User: The target is 2-amino-4-hydroxy-6-hydroxymethyldihydropteridine pyrophosphokinase from Alphaproteobacteria: MNRDDGHAPAFDAIVALGSNIGDKVGNIERALSLIAKSGDVQLVKRSRNYRTPPWGKTDQDWFVNACVSVTTELSPHGLLRRCLEVETQMGRERSEKWGPRVIDLDVLVYRGVEMSDKELVLPHPHITQRAFVLAPLADVAADMELNGRTIEEWLHDIDAEGVTPLA

The starting binder is a nanobody: QVQLVESGGGLVQAGGSLRLSCAASGFSVSVWRMEWYRQAPGKEREGVALIEPFGHGTRYADSVKGRFTISRDNAKNTVYLQMNSLKPEDTAVYYCNVDRKGPLRGYENYWGQGTQVTVSA

How does it sit on the target?

Advisor: All structures and binding effects here are computed predictions, not measurements. Numbering is sequential along each chain, not an antibody scheme.

In CDR3, K101 forms salt bridges with target E87, D104 and D106, R105 lies against target F63 and F132, and Y107 meets target E87 and R101. CDR2 rests on the target helix spanning R81 to T88, CDR1 reaches target L84 and E119, and the framework meets target K97.

User: F54 in CDR2 lies against target R81, L84 and E85. Could F54I give a tighter hold?

Advisor: No, the predicted hold is looser. The model cannot place this design reliably, so its contacts offer no explanation. The starting design remains the running best.

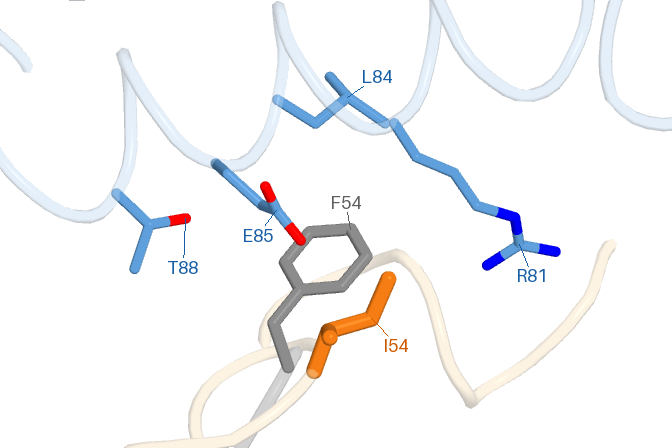
F54I on the earlier pose beside target R81, L84, E85 and T88, with the old side chain gray, the new one orange and target residues blue. The close-ups each come from a single predicted structure, whose polar contacts are dashed; the description keeps to bonds found in a majority of the models.

User: Framework A49 only grazes target W98. How does A49I change affinity?

Advisor: It is predicted to raise it, and this design becomes the running best. Isoleucine also just grazes W98. Elsewhere, binder P103 gains a backbone hydrogen bond to target H126, while binder S28 loses a hydrogen bond to target E119. The benefit may be indirect, perhaps through framework packing.

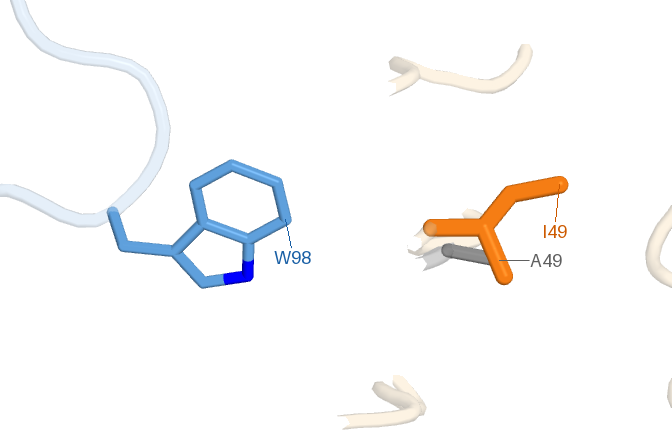
A49I beside target W98.

User: Y107 in CDR3 hydrogen-bonds to target E87 and rests against it and target R101. Which way does binding move with Y107I?

Advisor: Sharply downward, in the prediction. Isoleucine keeps no steady contact with the target, suggesting that tyrosine's reach to E87 matters. Y107 stays.

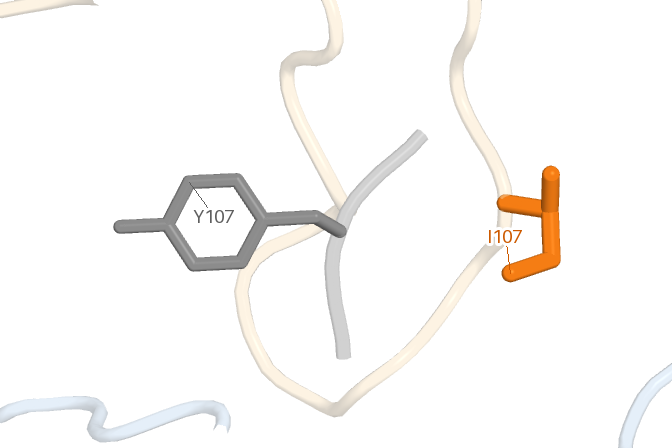
Y107I, with the old binder laid onto the new pose and no target residue close enough to draw.

User: Back at binder F54, against target R81, L84 and E85, is binding preserved with F54L?

Advisor: No, predicted binding is reduced, so F54 stays. Leucine touches R81 and L84 but not E85, and binder W32 loses its contact with target L84. The broad aromatic ring probably covers this helix better than a branched side chain.

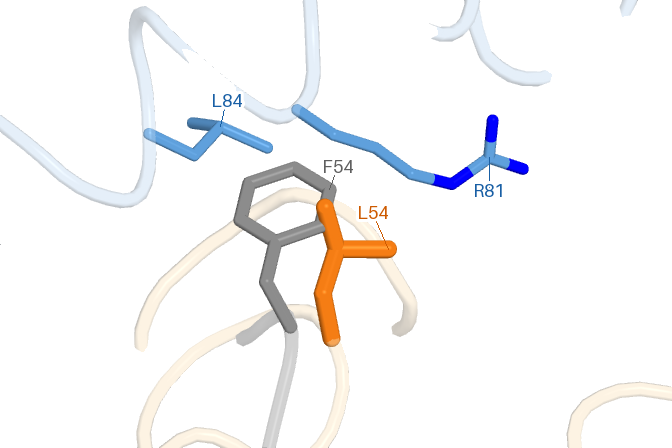
F54L beside target R81 and L84, with the old binder laid onto the new pose.

User: F27 in CDR1 brushes target K118 and E119. Would F27Y bind better or worse than the running best?

Advisor: Worse, by the prediction, so the swap is dropped. Tyrosine only brushes K118, and its hydroxyl finds no target partner. Some CDR3 contacts shift, but none clearly explains the loss.

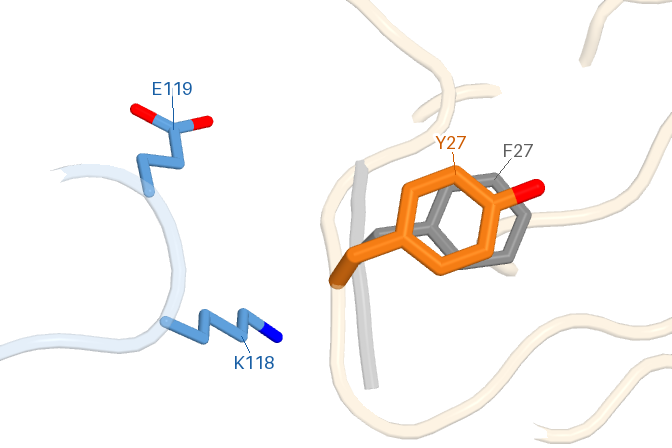
F27Y beside target K118 and E119.

User: Its neighbor G26 hardly touches target K118. Is G26Q likely to harm binding?

Advisor: No, it is expected to be neutral. Glutamine makes equally little contact, probably because this position lies at the interface's edge. G26 stays.

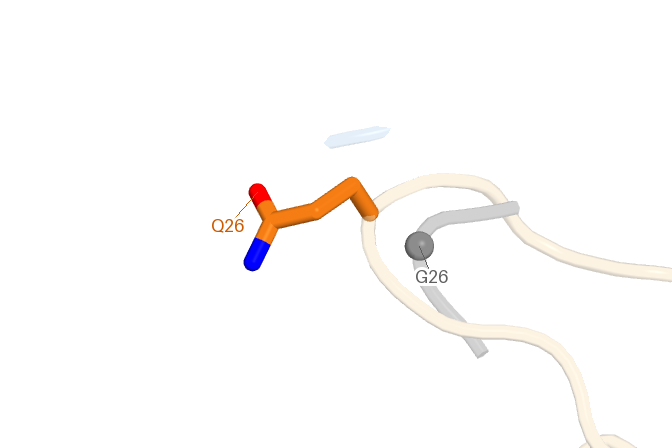
G26Q, with no target residue close enough to draw.

User: In the running best, L104 in CDR3 only skims target R130. Could L104M tighten the hold?

Advisor: No, the modelled hold stays similar. Methionine settles against target W55, apparently an even trade between hydrophobic side chains. L104 is kept.

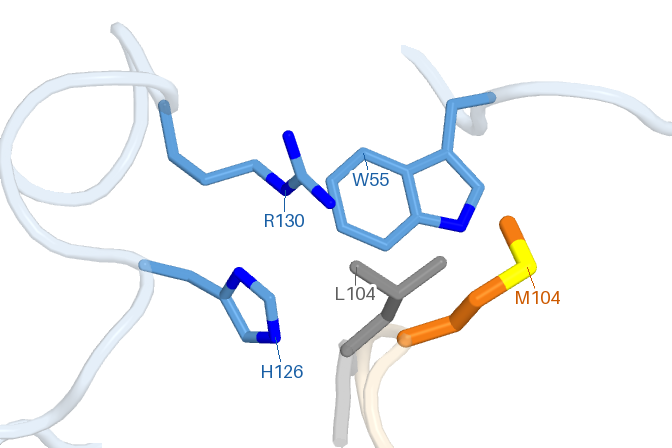
L104M among target W55, H126 and R130.

User: P103 in CDR3 has that backbone hydrogen bond to target H126. What does P103Y do to affinity?

Advisor: It lowers predicted affinity, so P103 stays. Tyrosine lies against target H124, P125 and H126, and its backbone bonds to target R130 instead. Proline's rigidity may shape the loop in a way that outweighs the added contact.

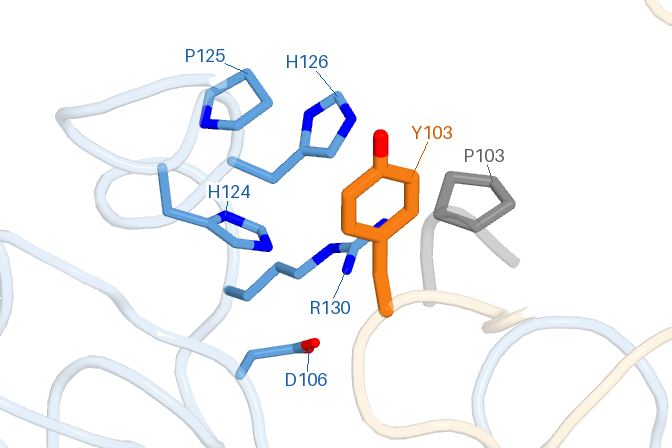
P103Y near target D106, H124, P125, H126 and R130, with the old binder laid onto the new pose.

User: R105 in CDR3 hydrogen-bonds to target T52, N65 and the P53 backbone, and rests on target F63 and F132. Which direction does binding take with R105K?

Advisor: Downward, as computed. Lysine gives up those contacts for a salt bridge to target D106. Charge alone seems unable to replace arginine's flat tip, which can donate several hydrogen bonds while lying against aromatic rings. R105 stays.

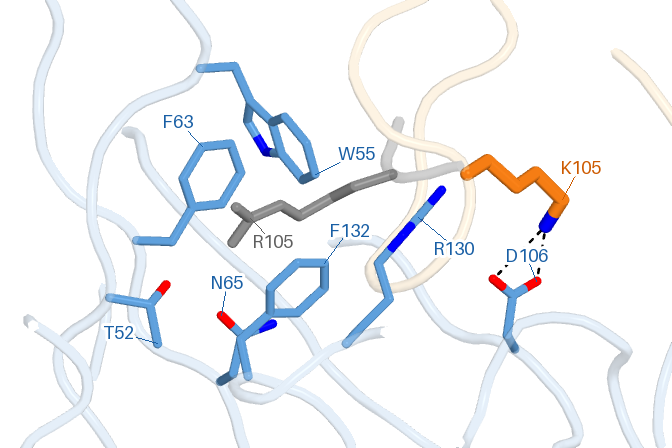
R105K among target T52, W55, F63, N65, D106, R130 and F132.

User: R100 in CDR3 just reaches target K118. Does R100Y preserve binding?

Advisor: No, binding is predicted to weaken. Tyrosine hydrogen-bonds to the K118 backbone, but binder K101 loses its packing against target D106, and binder P103 its bond to target H126. The ring may unsettle the loop, and R100 is kept.

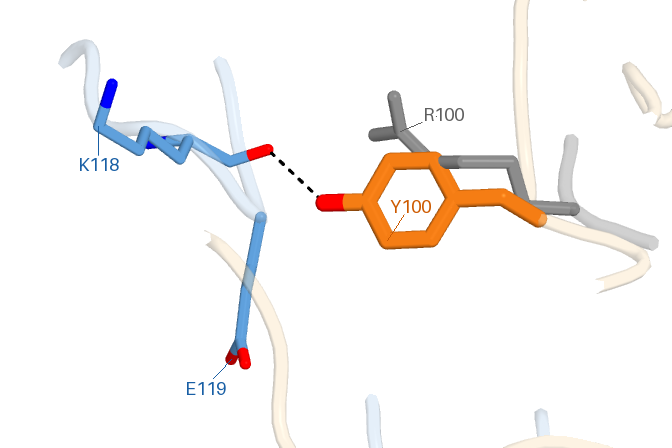
R100Y beside target K118 and E119.

User: S28 in CDR1 now hydrogen-bonds to target E119 through its backbone. Would S28T do better or worse than the running best?

Advisor: It is predicted to bind better, and joins A49I in the running best. Threonine both hydrogen-bonds to E119 and presses against it, so the extra methyl plausibly improves the fit. Binder H56 also moves from target T88 to a hydrogen bond with target E85.

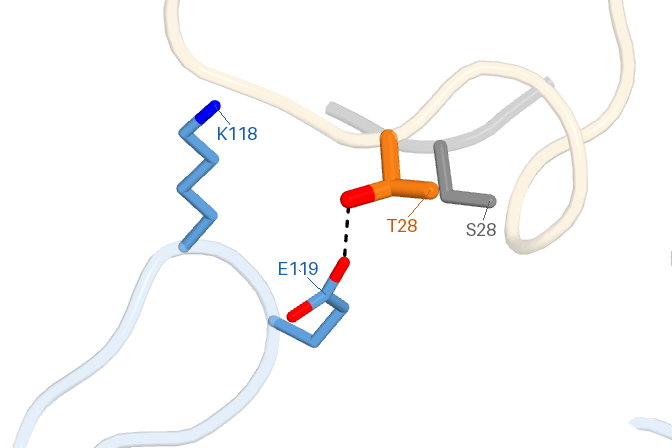
S28T beside target K118 and E119.

User: K101 in CDR3 pairs with target E87, D104 and D106 and hydrogen-bonds to the target L105 backbone. Is K101D likely to be harmful?

Advisor: Yes, the predicted harm is large. The pose shifts, and aspartate instead forms a salt bridge with target K57 and a backbone hydrogen bond to target R101. The acidic cluster that suits lysine probably repels it. K101 stays.

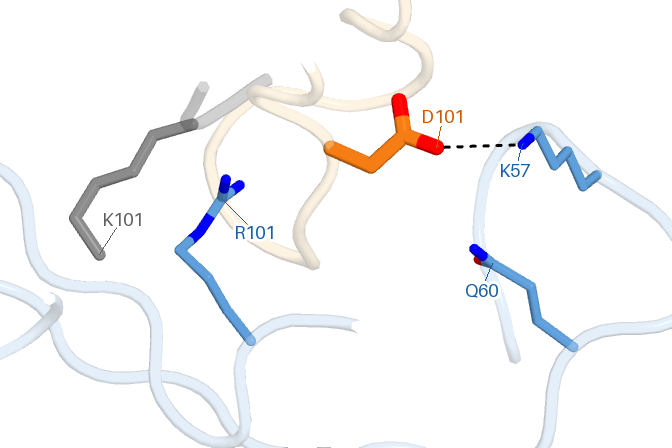
K101D near target K57, Q60 and R101, with the old binder laid onto the new pose.

User: V31 in CDR1 leans on target E119. Could V31A make the hold tighter?

Advisor: No, the computed hold is far looser, so V31 stays. Alanine merely grazes target L84, and binder P103 loses its bond to target H126. Valine's bulk may brace CDR1, though the contacts do not fully explain so large a drop.

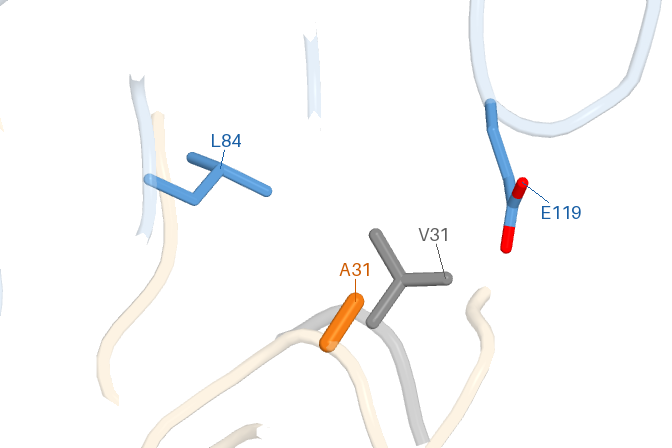
V31A beside target L84 and E119.

User: D99 in CDR3 forms a salt bridge with target R101. How does D99Q affect affinity?

Advisor: Predicted affinity rises, and the swap joins the running best. Glutamine hydrogen-bonds to R101. Binder L104 gains packing against target D106 and L108, and binder R59 moves its hydrogen bond from the backbone of target K97 to that of G91. The longer side chain may let CDR3 seat better.

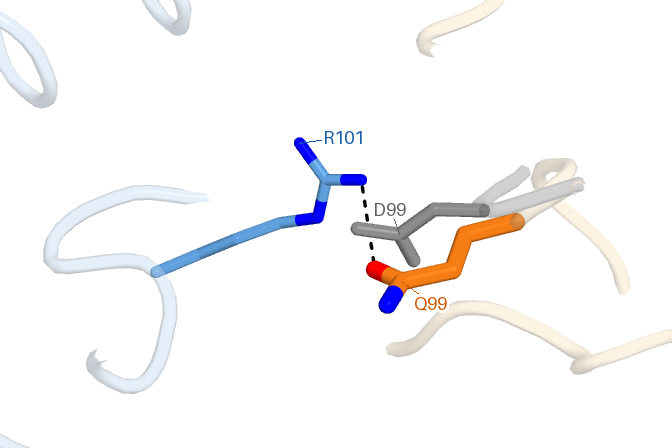
D99Q beside target R101.

User: Binder P53 in CDR2 lightly touches target T88. Does P53E move binding up or down?

Advisor: Down, according to the prediction. Glutamate touches target L84, hydrogen-bonds to T88 and pairs with target R101, but also sits near the negative charge of target E87. That repulsion, or losing proline's stiffness, may outweigh the gains. The proline stays.

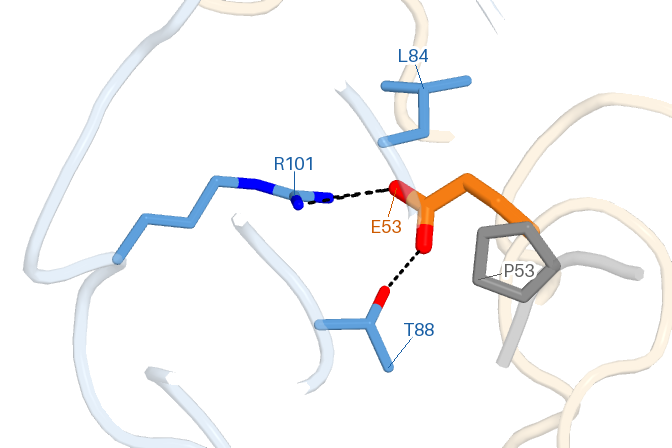
P53E beside target L84, T88 and R101.

User: L50 in CDR2 rests against target W98. Is binding maintained with L50E?

Advisor: No, it is expected to fall, so L50 stays. Glutamate still touches W98, but a charged group probably suits that ring less well than leucine does. Binder L104 also loses contact with target D106, L108 and H124.

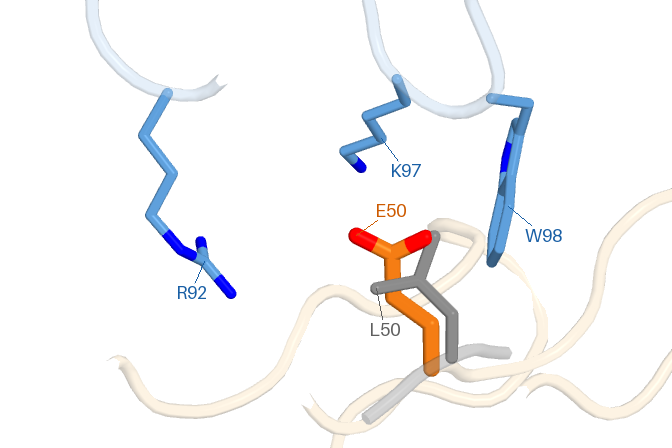
L50E beside target R92, K97 and W98.

User: Binder Q99 now hydrogen-bonds to target R101. Would Q99E bind better or worse than the running best?

Advisor: Neither; predicted binding is about the same, and Q99 stays. Glutamate restores the salt bridge to R101. Since it matches glutamine while the shorter aspartate trails, length seems to matter more than charge here.

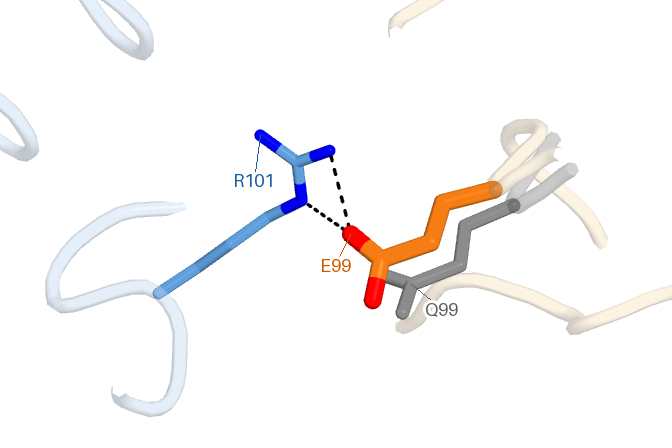
Q99E beside target R101.

User: Binder Y107 still hydrogen-bonds to target E87 and lies against it and target R101. Is Y107F likely to hurt binding?

Advisor: Yes, severely, in the prediction. Phenylalanine touches target R101 and D104 but loses E87, and binder H56 lets go of target E85. Only the hydroxyl is removed, so its bond to E87 looks important, which also fits the isoleucine result. Y107 stays.

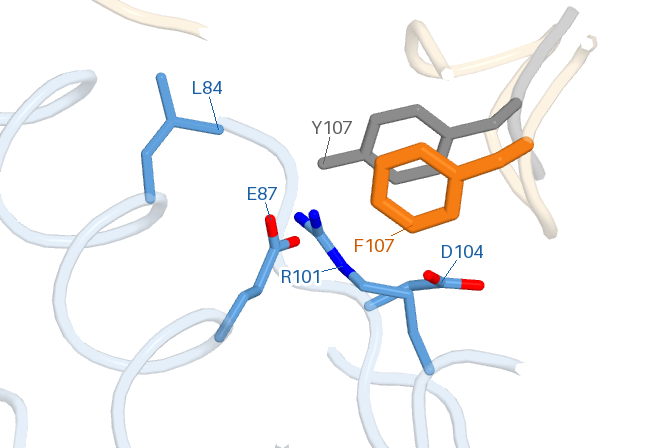
Y107F among target L84, E87, R101 and D104.

User: Which design is best overall?

Advisor: The one carrying S28T, A49I and D99Q, which has a confidently modelled interface and is predicted to bind far better than the start: QVQLVESGGGLVQAGGSLRLSCAASGFTVSVWRMEWYRQAPGKEREGVILIEPFGHGTRYADSVKGRFTISRDNAKNTVYLQMNSLKPEDTAVYYCNVQRKGPLRGYENYWGQGTQVTVSA

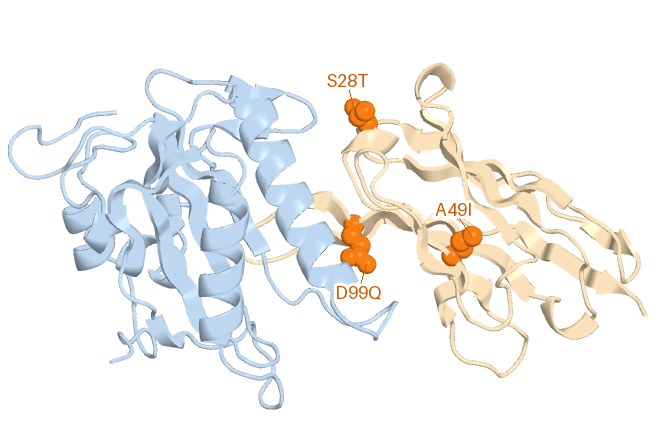
The final complex, with the target pale blue, the binder pale orange and the side chains changed by S28T, A49I and D99Q as orange spheres.

User: What does this target want from a binder?

Advisor: The predictions favor a CDR3 with lysine at 101 for the acidic patch around target E87 and D106, tyrosine at 107 for its hydrogen bond to E87, and arginine at 105 against target F63 and F132. They prefer proline at binder 103, and glutamine or glutamate at 99 to reach target R101. Binder 104 accepts leucine or methionine.

Outside CDR3, they favor binder T28 and V31 against target E119, binder F54 on the helix at target R81 and L84, and hydrophobic binder L50 on target W98, with isoleucine next to it at 49.

They argue against acidic residues at binder 50, 53 and especially 101, against shrinking V31 or removing the Y107 hydroxyl, and against tyrosine at binder 27, 100 or 103. A new contact alone is not enough: several swaps add one and still lower predicted binding.